Mutational analysis of an antibody Fv designed against a bacterial acyl carrier protein

Target, bacterial acyl carrier protein: MTRPVVTREDIFAVVKKNIATVIEGAEGLEVTETASMKDFGADSLEMVEVVSRSMKELRIKIPRTELSTVSNLKELVDIFEHFAAAA

Starting Fv, numbered sequentially along each chain: VH: QVQLQQSGAELVRPGTSVKMSCKAAGYTFTDYLIGWIKQRPGHGLEWIGDINPKRGRTNYNEKFKVKATLTADTSSVTAYMQLSSLTSEDSAIYYCTRTDDYGYDYWGQGTLVTVSA VL: DIVMTQSPSSLAMSVGQKVTLSCKSSQSLILSYDDKSYLAWYQQKPGQSPKMLVYFASNRFSGVPDRFIGSGSGTDFTLTISSVQAEDLADYFCQQALASPWTFGAGTKLELK

Backbone model:
């Protein structure tokens, strides 16, 4: 059974969807790559949940030490892309 | 065997700065974060911040964001913390520690900082 | 911030007794990706730096004696010392490793009678 190729667009779409689901009041907000997670009003727990759901849905495991210094959406998507390629 | 060797005790005056070091050995320095923890009697253990030596990226406890500056030098395999504008509240033991996914597995011996007029 | 509450604050025990230390978190520490509880236990002997005893709530760290048993999940955690030894005189801290800021309990002081 072959794994689907996961694109940067796929990663961004999944993360964006989970932001809208997890963070109250983030539905319908325009989400750009340069957005800080604070811009959505997210606390630390909400961001952990967004990332956790995204890892599970994409089937991409990222070490939590790689995630702990991430400050914006571009960095998060970059890390997902890096670990998607590592298979 | 993993070791974190911290610099020696500091006796400093209020309003000055101090920079302490944490030299790592026995593992690949760039594979783990280095965290910094403050311990005062009666205040328990407080997380100051973490640094990713590979990327130079930091994550600070907001309480310490103005007080502490974390850096790392991969060529000397050493992490540093500078504390600025010292007050008596900064008198403490400061630990560097290594972290991965599950917490702080190896700790330095601590650096005692005493701020005295 | 996730608040970590430890009890008791101190206790005195005789060598050979079973000790049970409590740690409770204000939020679940389960990460939905892997279903693990991100809870660590540390021992700090007088004059020494902390040492890790347990990670992921129940995994004993390398070199830690079998008498140290971590258990619990979610919000309620226990460190059990099945037969206390003289060298177990220390402070014991729990810590959550789920979400920044990383937070520690206030500790339990174990004293020997």
């Amino acid at each position: 059974m072959t794994r689907p190729v996961v694109t940067r667009e796929d990663i961004f779409a999944v993360v964006k969807k989970n932001i809208a689901t997890v963070i109250e009041g983030a539905e319908g907000l325009e989400v750009t790559e340069t957005a800080s997670m604070k811009d959505f009003g997210a606390d630390s727990l909400e961001m952990v949940e967004v990332v956790s759901r995204s890892m599970k849905e994409l089937r991409i495991k990222i070490p939590r030490t790689e995630l702990s210094t991430v400050s914006n959406l571009k960095e998060l998507v970059d890390i997902f892309e890096h670990f998607a390629a590592a298979a | 065997q993993v070791q974190l060797q911290q610099s020696g005790a500091e006796l400093v005056r209020p309003g000055t700065s101090v920079k302490m070091s944490c030299k790592a050995a026995g593992y690949t320095f760039t594979d783990y974060l280095i965290g910094w923890i403050k311990q005062r009697p009666g205040h328990g253990l407080e997380w100051i911040g973490d640094i990713n030596p590979k990327r130079g990226r930091t994550n600070y406890n907001e309480k310490f964001k103005v007080k502490a500056t974390l850096t790392a030098d991969t060529s000397s395999v050493t992490a540093y913390m500078q504390l600025s504008s010292l007050t008596s509240e900064d008198s403490a033991i400061y630990y560097c520690t290594r972290t991965d996914d599950y917490g702080y597995d190896y700790w330095g011996q601590g650096t005692l900082v005493t701020v005295s007029a | 911030d996730i608040v970590m509450t430890q009890s008791p604050s101190s206790l005195a025990m005789s060598v050979g007794q079973k000790v049970t230390l409590s740690c409770k978190s204000s939020q679940s520490l389960i990460l939905s990706y892997d279903d693990k509880s991100y809870l660590a236990w540390y021992q700090q002997k007088p004059g020494q730096s902390p040492k890790m005893l347990v990670y992921f709530a129940s995994n004993r760290f390398s070199g830690v004696p079998d008498r140290f048993i971590g258990s619990g999940s979610g919000t309620d955690f226990t460190l059990t010392i099945s037969s206390v030894q003289a060298e177990d005189l220390a402070d014991y801290f729990c810590q959550q490793a789920l979400a920044s800021p990383w937070t520690f309990g206030a500790g339990t002081k174990l004293e020997l009678k």

All structures and effects on binding are computational predictions, not measurements.

(1) Light A99F+S100D alters two CDR-L3 residues: the alanine rests against target S44 and L45, and the serine backbone hydrogen-bonds to target S44. The variant's predicted affinity sinks far below that of the starting design, which remains the running best. No reliable bound structure emerges. A bulky ring may not fit the alanine's space, or the added charge may be unwelcome.

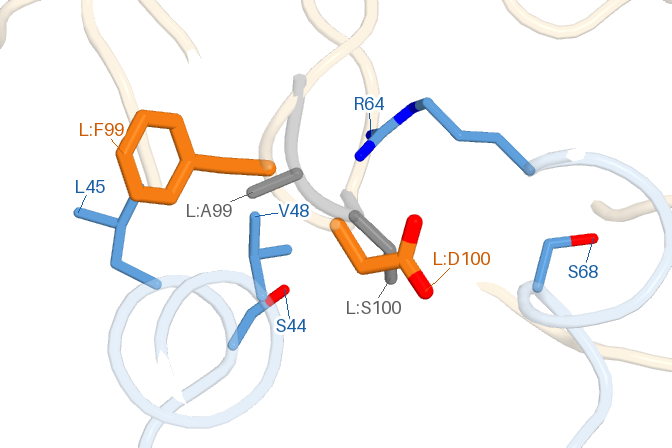
Light A99F+S100D is overlaid on the earlier pose near target S44 and L45, with old side chains gray, new ones orange and target residues blue. The close-ups each come from a single predicted structure, whose polar contacts are dashed; the text counts only contacts that most of the models share.

(2) Light L31F enlarges a CDR-L1 leucine that lies against S52 in a target helix. Owing to this mutation, the modelled complex weakens. The new contacts are uncertain, but the ring may be harder to accommodate than leucine among the surrounding residues of this design.

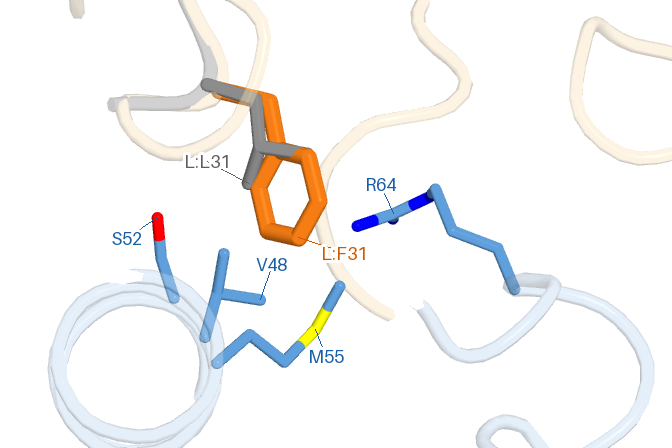
Light L31F is shown with target V48, S52, M55 and R64.

(3) Light L31F+D35E+A97G changes the leucine on target S52, an aspartate with no lasting target contact, and an alanine whose backbone hydrogen-bonds to target R64. The computed verdict is reduced binding. The Fv cannot be placed with confidence, so the cause is unclear, but the two added mutations do not rescue the phenylalanine.

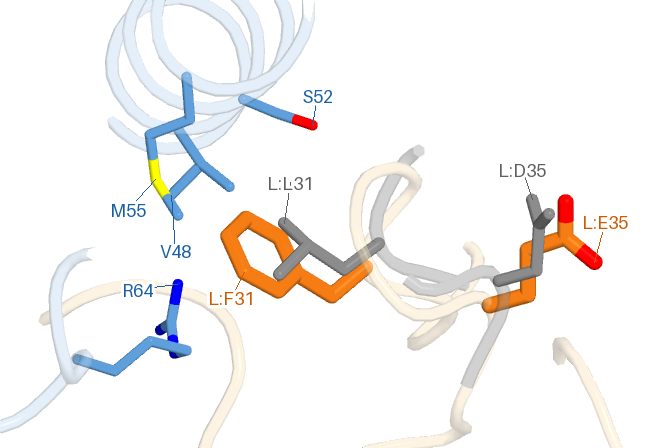
Light L31F+D35E is shown with target V48, S52, M55 and R64.

(4) The binder is changed by heavy L33R + light S32A. The CDR-H1 leucine sits against target T65, while the CDR-L1 serine hydrogen-bonds to target S52 through both backbone and side chain. What follows for predicted binding is severe impairment. No dependable pose results. Possible causes are a long, charged side chain at a snug packing site and the loss of the serine hydroxyl.

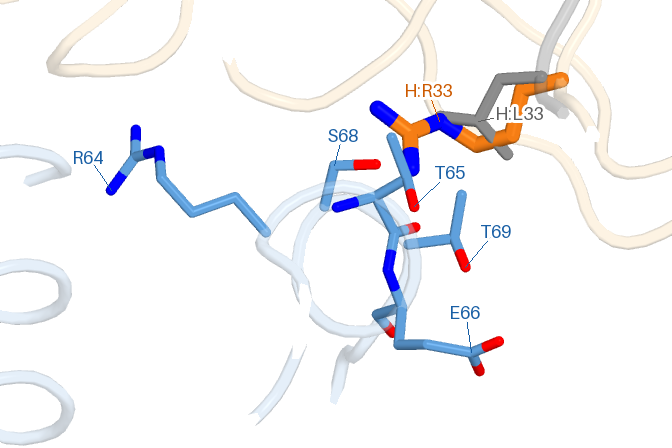
Heavy L33R is overlaid on the earlier pose near target T65, E66 and S68.

(5) Heavy T99L+D100E + light Y33R involves two loops. In CDR-H3, the threonine grazes target T65 and the aspartate lies against it. The CDR-L1 tyrosine covers target M55, K56 and K61 and bonds through its backbone to target S52. The variant's predicted affinity falls far below the running best, and its contacts are unresolved. Arginine would replace an aromatic surface with a positive charge beside two target lysines, a plausible penalty, although the larger heavy-chain residues may also contribute.

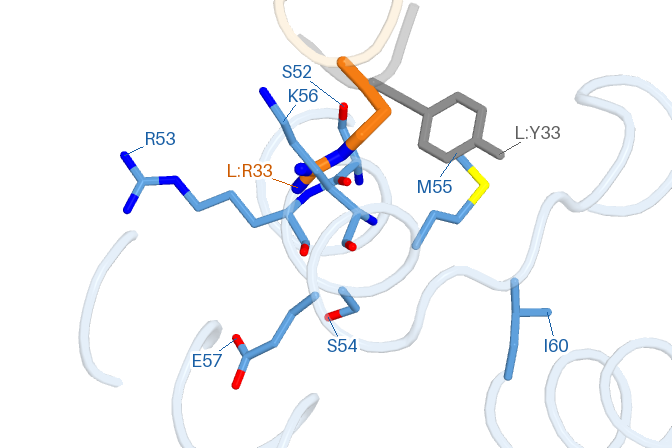
Light Y33R is overlaid on the earlier pose near target S52, M55 and K56.

(6) Heavy L33I replaces the leucine on target T65 with its isomer. As a result, the complex is predicted to weaken. The bound geometry is uncertain. Because isoleucine keeps the size and hydrophobicity but branches nearer the backbone, the position appears sensitive to shape, which could also bear on arginine in variant 4.

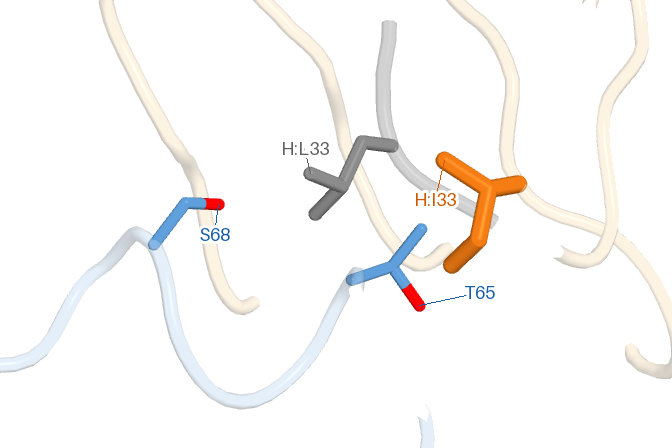
Heavy L33I is shown with target T65 and S68.

(7) Heavy R57S+D101W removes two charges. The CDR-H2 arginine lies on target T69, hydrogen-bonds to its backbone and forms a salt bridge with target E75. The CDR-H3 aspartate hydrogen-bonds to the backbone of target R64 and T65. The computed verdict is greatly reduced binding, so the starting design is still the running best. There is no trustworthy pose to inspect. A carboxylate suits backbone NH groups in a way that tryptophan cannot, but this variant does not separate the two mutations.

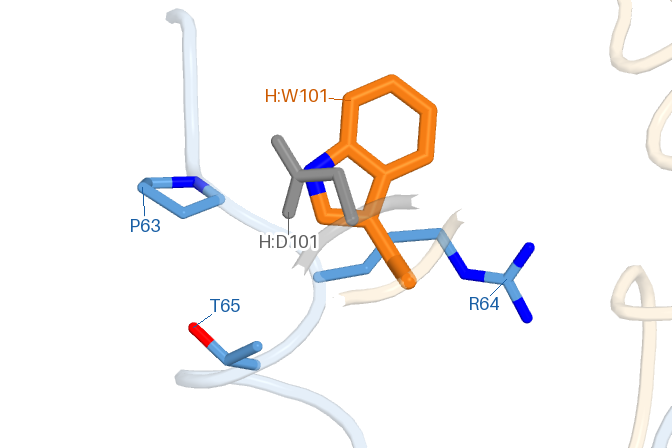
Heavy D101W is shown with target P63, R64 and T65.

(8) The binder is changed by heavy R57S+T58A, replacing the same arginine and a threonine that only brushes target T69. What follows for predicted binding is enhancement, and both mutations enter the running best. The serine hydrogen-bonds to target T69, and the alanine remains at the edge of that residue. The salt bridge to target E75 is thus dispensable here, and a small polar residue may fit this target loop more easily. By inference, heavy D101W is the likelier liability in variant 7.

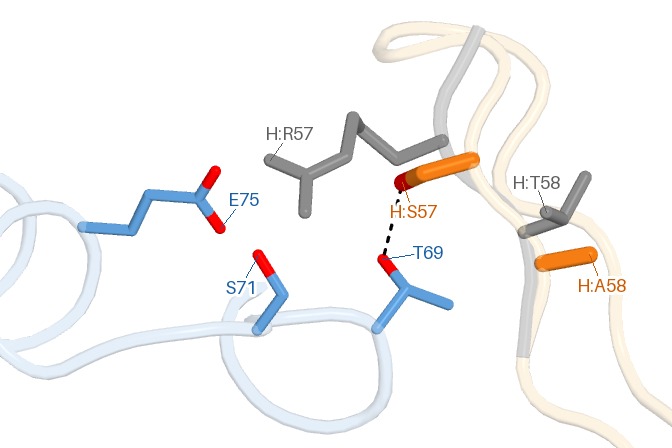
Heavy R57S+T58A is shown with target T69, S71 and E75.

(9) Light S100P replaces the serine whose backbone hydrogen-bonds to target S44. The variant's affinity is predicted to rise above the running best, and the mutation is carried forward. Proline keeps the same backbone bond. Its ring restricts backbone motion, so the gain may come from holding CDR-L3 in a shape that matches the target helix.

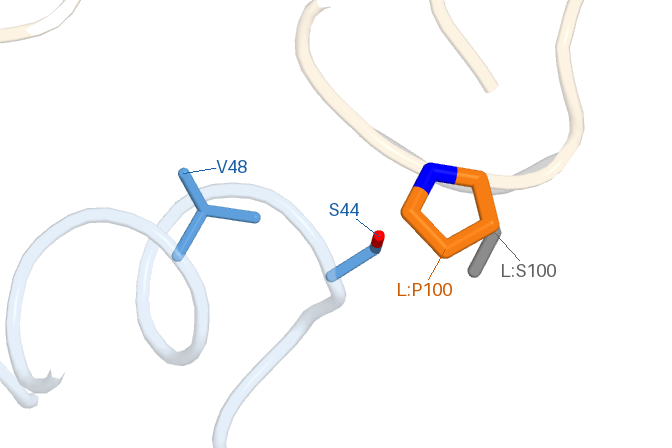
Light S100P is shown with target S44 and V48.

(10) Heavy D101Y + light S32N changes two polar contacts. In the running best, the aspartate forms a salt bridge with target K61 and bonds to the backbone of target R64. The serine hydrogen-bonds to target E49 and S52 and, through its backbone, to target K56. Owing to this pair, the modelled complex weakens sharply, and neither mutation is kept. The new contacts cannot be assigned. As in variant 7, an aromatic residue displaces the carboxylate, suggesting a shared cause, though asparagine may also be too large for the serine's site.

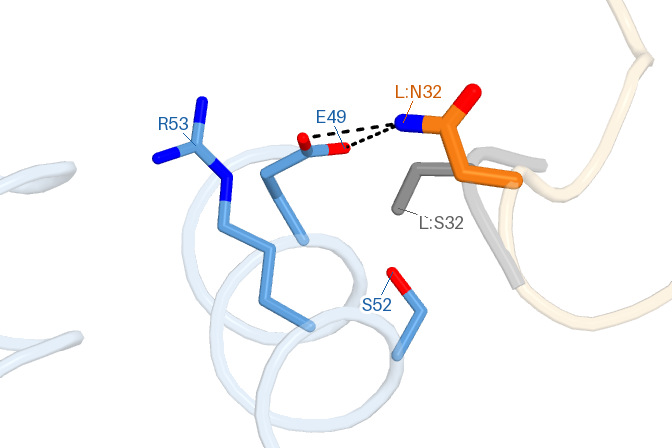
Light S32N is shown with target E49, S52 and R53.

(11) Heavy T99V + light L31F+W102Y changes the threonine grazing target T65, the leucine on target S52 and a CDR-L3 tryptophan resting on target R64. The computed verdict is improved binding, and this variant becomes the running best. Light F31 now spans target V48, S52, M55 and R64, while light Y102 only skims target S68 and heavy V99 stays marginal to target T65. Heavy N59 gains packing with target T69, and heavy D101 trades its salt bridge for contact with target P63 and a bond to the target T65 backbone. Hydrogen bonds from heavy N52 to target T65 and from light S32 to target E49 disappear. Since light L31F alone is unfavorable in variant 2, its value seems to depend on context. Removing the tryptophan may free room around target R64 for the ring, although heavy T99V or the mutations already adopted could also matter.

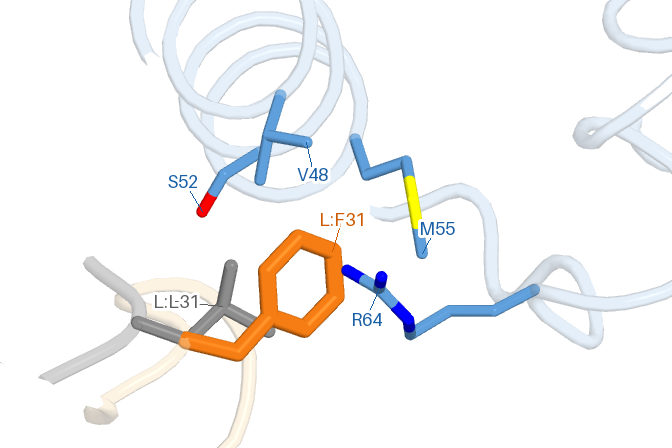
Light L31F is shown with target V48, S52, M55 and R64.

(12) The binder is changed by heavy N59V + light A97G. The asparagine contacts target S68 and T69 and bonds to the backbone of the former, while the alanine backbone bonds to target R64. The expected consequence is enhanced binding, and both mutations are retained. Valine gives up the contact with target S68 but stays against target T69, and glycine preserves the backbone bond. Valine may suit the threonine's methyl group, or glycine may relieve crowding near target R64, but neither can be credited alone.

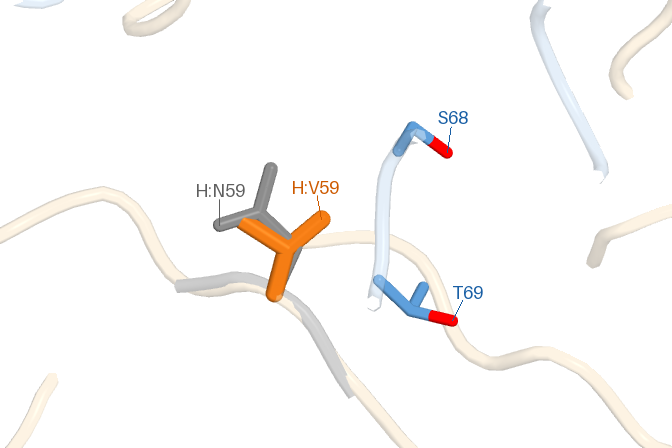
Heavy N59V is shown with target S68 and T69.

(13) Light F31L+Y102W reverts the phenylalanine spanning target V48, S52, M55 and R64 and the tyrosine skimming target S68. The variant's predicted affinity drops far below the running best, which is left unchanged. Leucine reaches only target S52, and tryptophan scarcely meets target R64. Heavy R55 also loses its contacts with target E66 and I79, and heavy D101 loses a hydrogen bond to target T65. Light F31 and Y102 therefore appear valuable as a pair, perhaps because their packing also positions the heavy-chain loops.

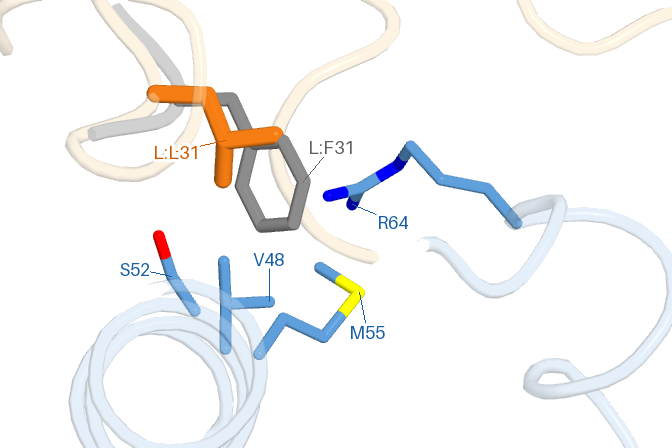
Light F31L is shown with target V48, S52, M55 and R64.

(14) Heavy R55Y+A58T+V59N alters CDR-H2. The arginine forms a salt bridge with target E66 and leans on target I79, the alanine brushes target T69, and the valine sits against that same threonine. With these mutations the complex is predicted to weaken, and none is adopted. Tyrosine finds no stable contact, threonine remains peripheral, and asparagine touches target T69 and regains its bond to the target S68 backbone. Heavy K54 also loses its salt bridge to target E66. Leaving that glutamate without either positive partner is a likely cause, though the two reversions may contribute.

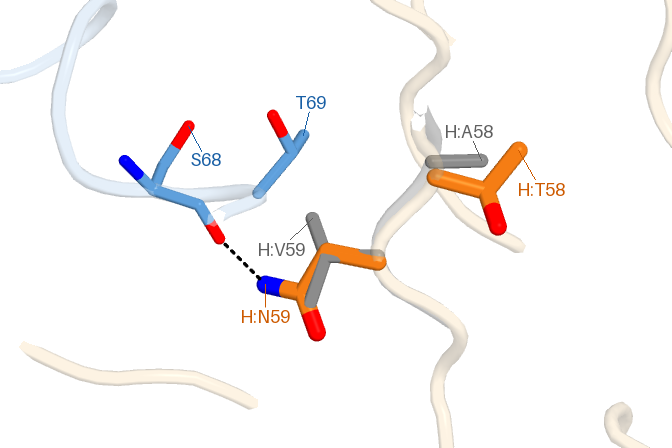
Heavy A58T+V59N is shown with target S68 and T69.

(15) Heavy A58H + light S32D replaces the alanine at the edge of target T69 and the serine bonded twice to target S52. The computed verdict is essentially unchanged binding, and the running best stands. Histidine makes as little contact as alanine, while aspartate keeps only the backbone bond to target S52. The serine hydroxyl thus seems nonessential here, unless the two mutations offset each other.

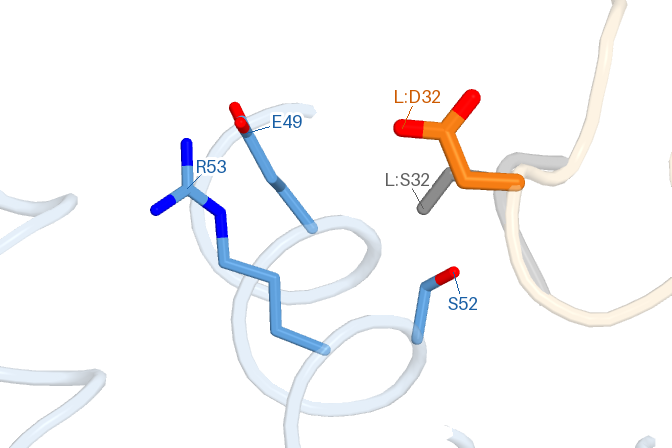
Light S32D is shown with target E49, S52 and R53.

(16) The binder is changed by heavy N52P + light S32L+L98D. The asparagine lightly touches target T65 and T69, and the serine bonds to target S52. The leucine rests on target V48 and bonds through its backbone to target R64. What follows for predicted binding is a large impairment, with no well-defined pose. Aspartate would put a charge against a hydrophobic valine, leucine could crowd the serine's polar site, and proline could distort CDR-H2. Their shares cannot be separated.

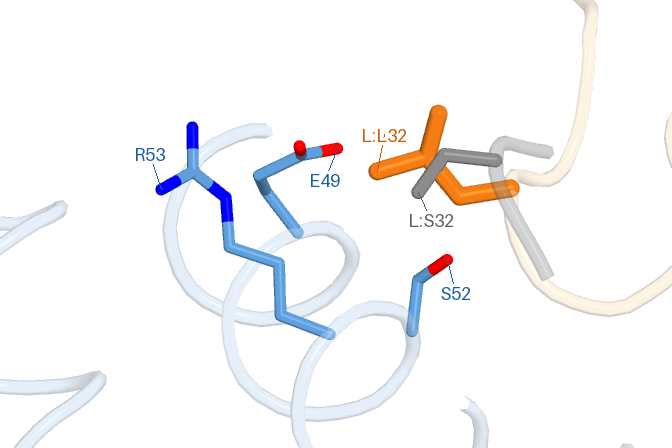
Light S32L is overlaid on the earlier pose near target E49, S52 and R53.

The overall best is variant 12, which carries heavy R57S+T58A+N59V+T99V and light L31F+A97G+S100P+W102Y. Its interface is modelled with confidence, and it is predicted to bind far better than the starting design.

Final Fv: VH: QVQLQQSGAELVRPGTSVKMSCKAAGYTFTDYLIGWIKQRPGHGLEWIGDINPKRGSAVYNEKFKVKATLTADTSSVTAYMQLSSLTSEDSAIYYCTRVDDYGYDYWGQGTLVTVSA VL: DIVMTQSPSSLAMSVGQKVTLSCKSSQSLIFSYDDKSYLAWYQQKPGQSPKMLVYFASNRFSGVPDRFIGSGSGTDFTLTISSVQAEDLADYFCQQGLAPPYTFGAGTKLELK

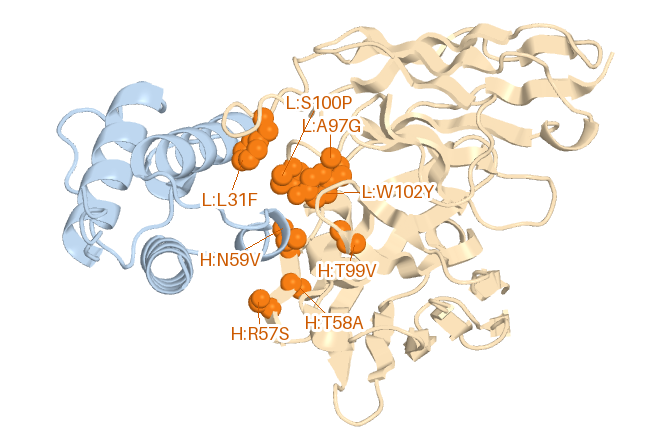
The final complex is shown with the target pale blue, the binder pale orange and side chains that differ from the start as orange spheres.

Along the target's helical surface from S44 to K56, the predictions favor hydrophobic and aromatic light-chain residues. Light F31, accompanied by light Y102, spans target V48, S52, M55 and R64, and light Y33 covers target M55 and the nearby lysines. Light L98, a small light A99 and a rigid light P100 meet target V48, L45 and S44, while light G97 and L98 hold target R64 through their backbones. Light position 32 appears to accept serine or aspartate, both of which keep the backbone bond to target S52.

Around target P63 to T69, the predictions favor a more polar heavy-chain surface. Heavy D101 offers a carboxylate to the backbone of target R64 and T65, and heavy K54 and R55 pair with target E66. Leucine at heavy 33 fits target T65, and the compact heavy S57 and V59 meet target T69.

The predictions disfavor isoleucine at heavy 33 and, at least in the starting design, light F31 alongside light W102. Aromatic residues at heavy 101 or light 99, arginine at position 33 of either chain, aspartate at light 98 or 100, and loss of heavy R55 also look unfavorable, although that evidence comes only from combined mutations.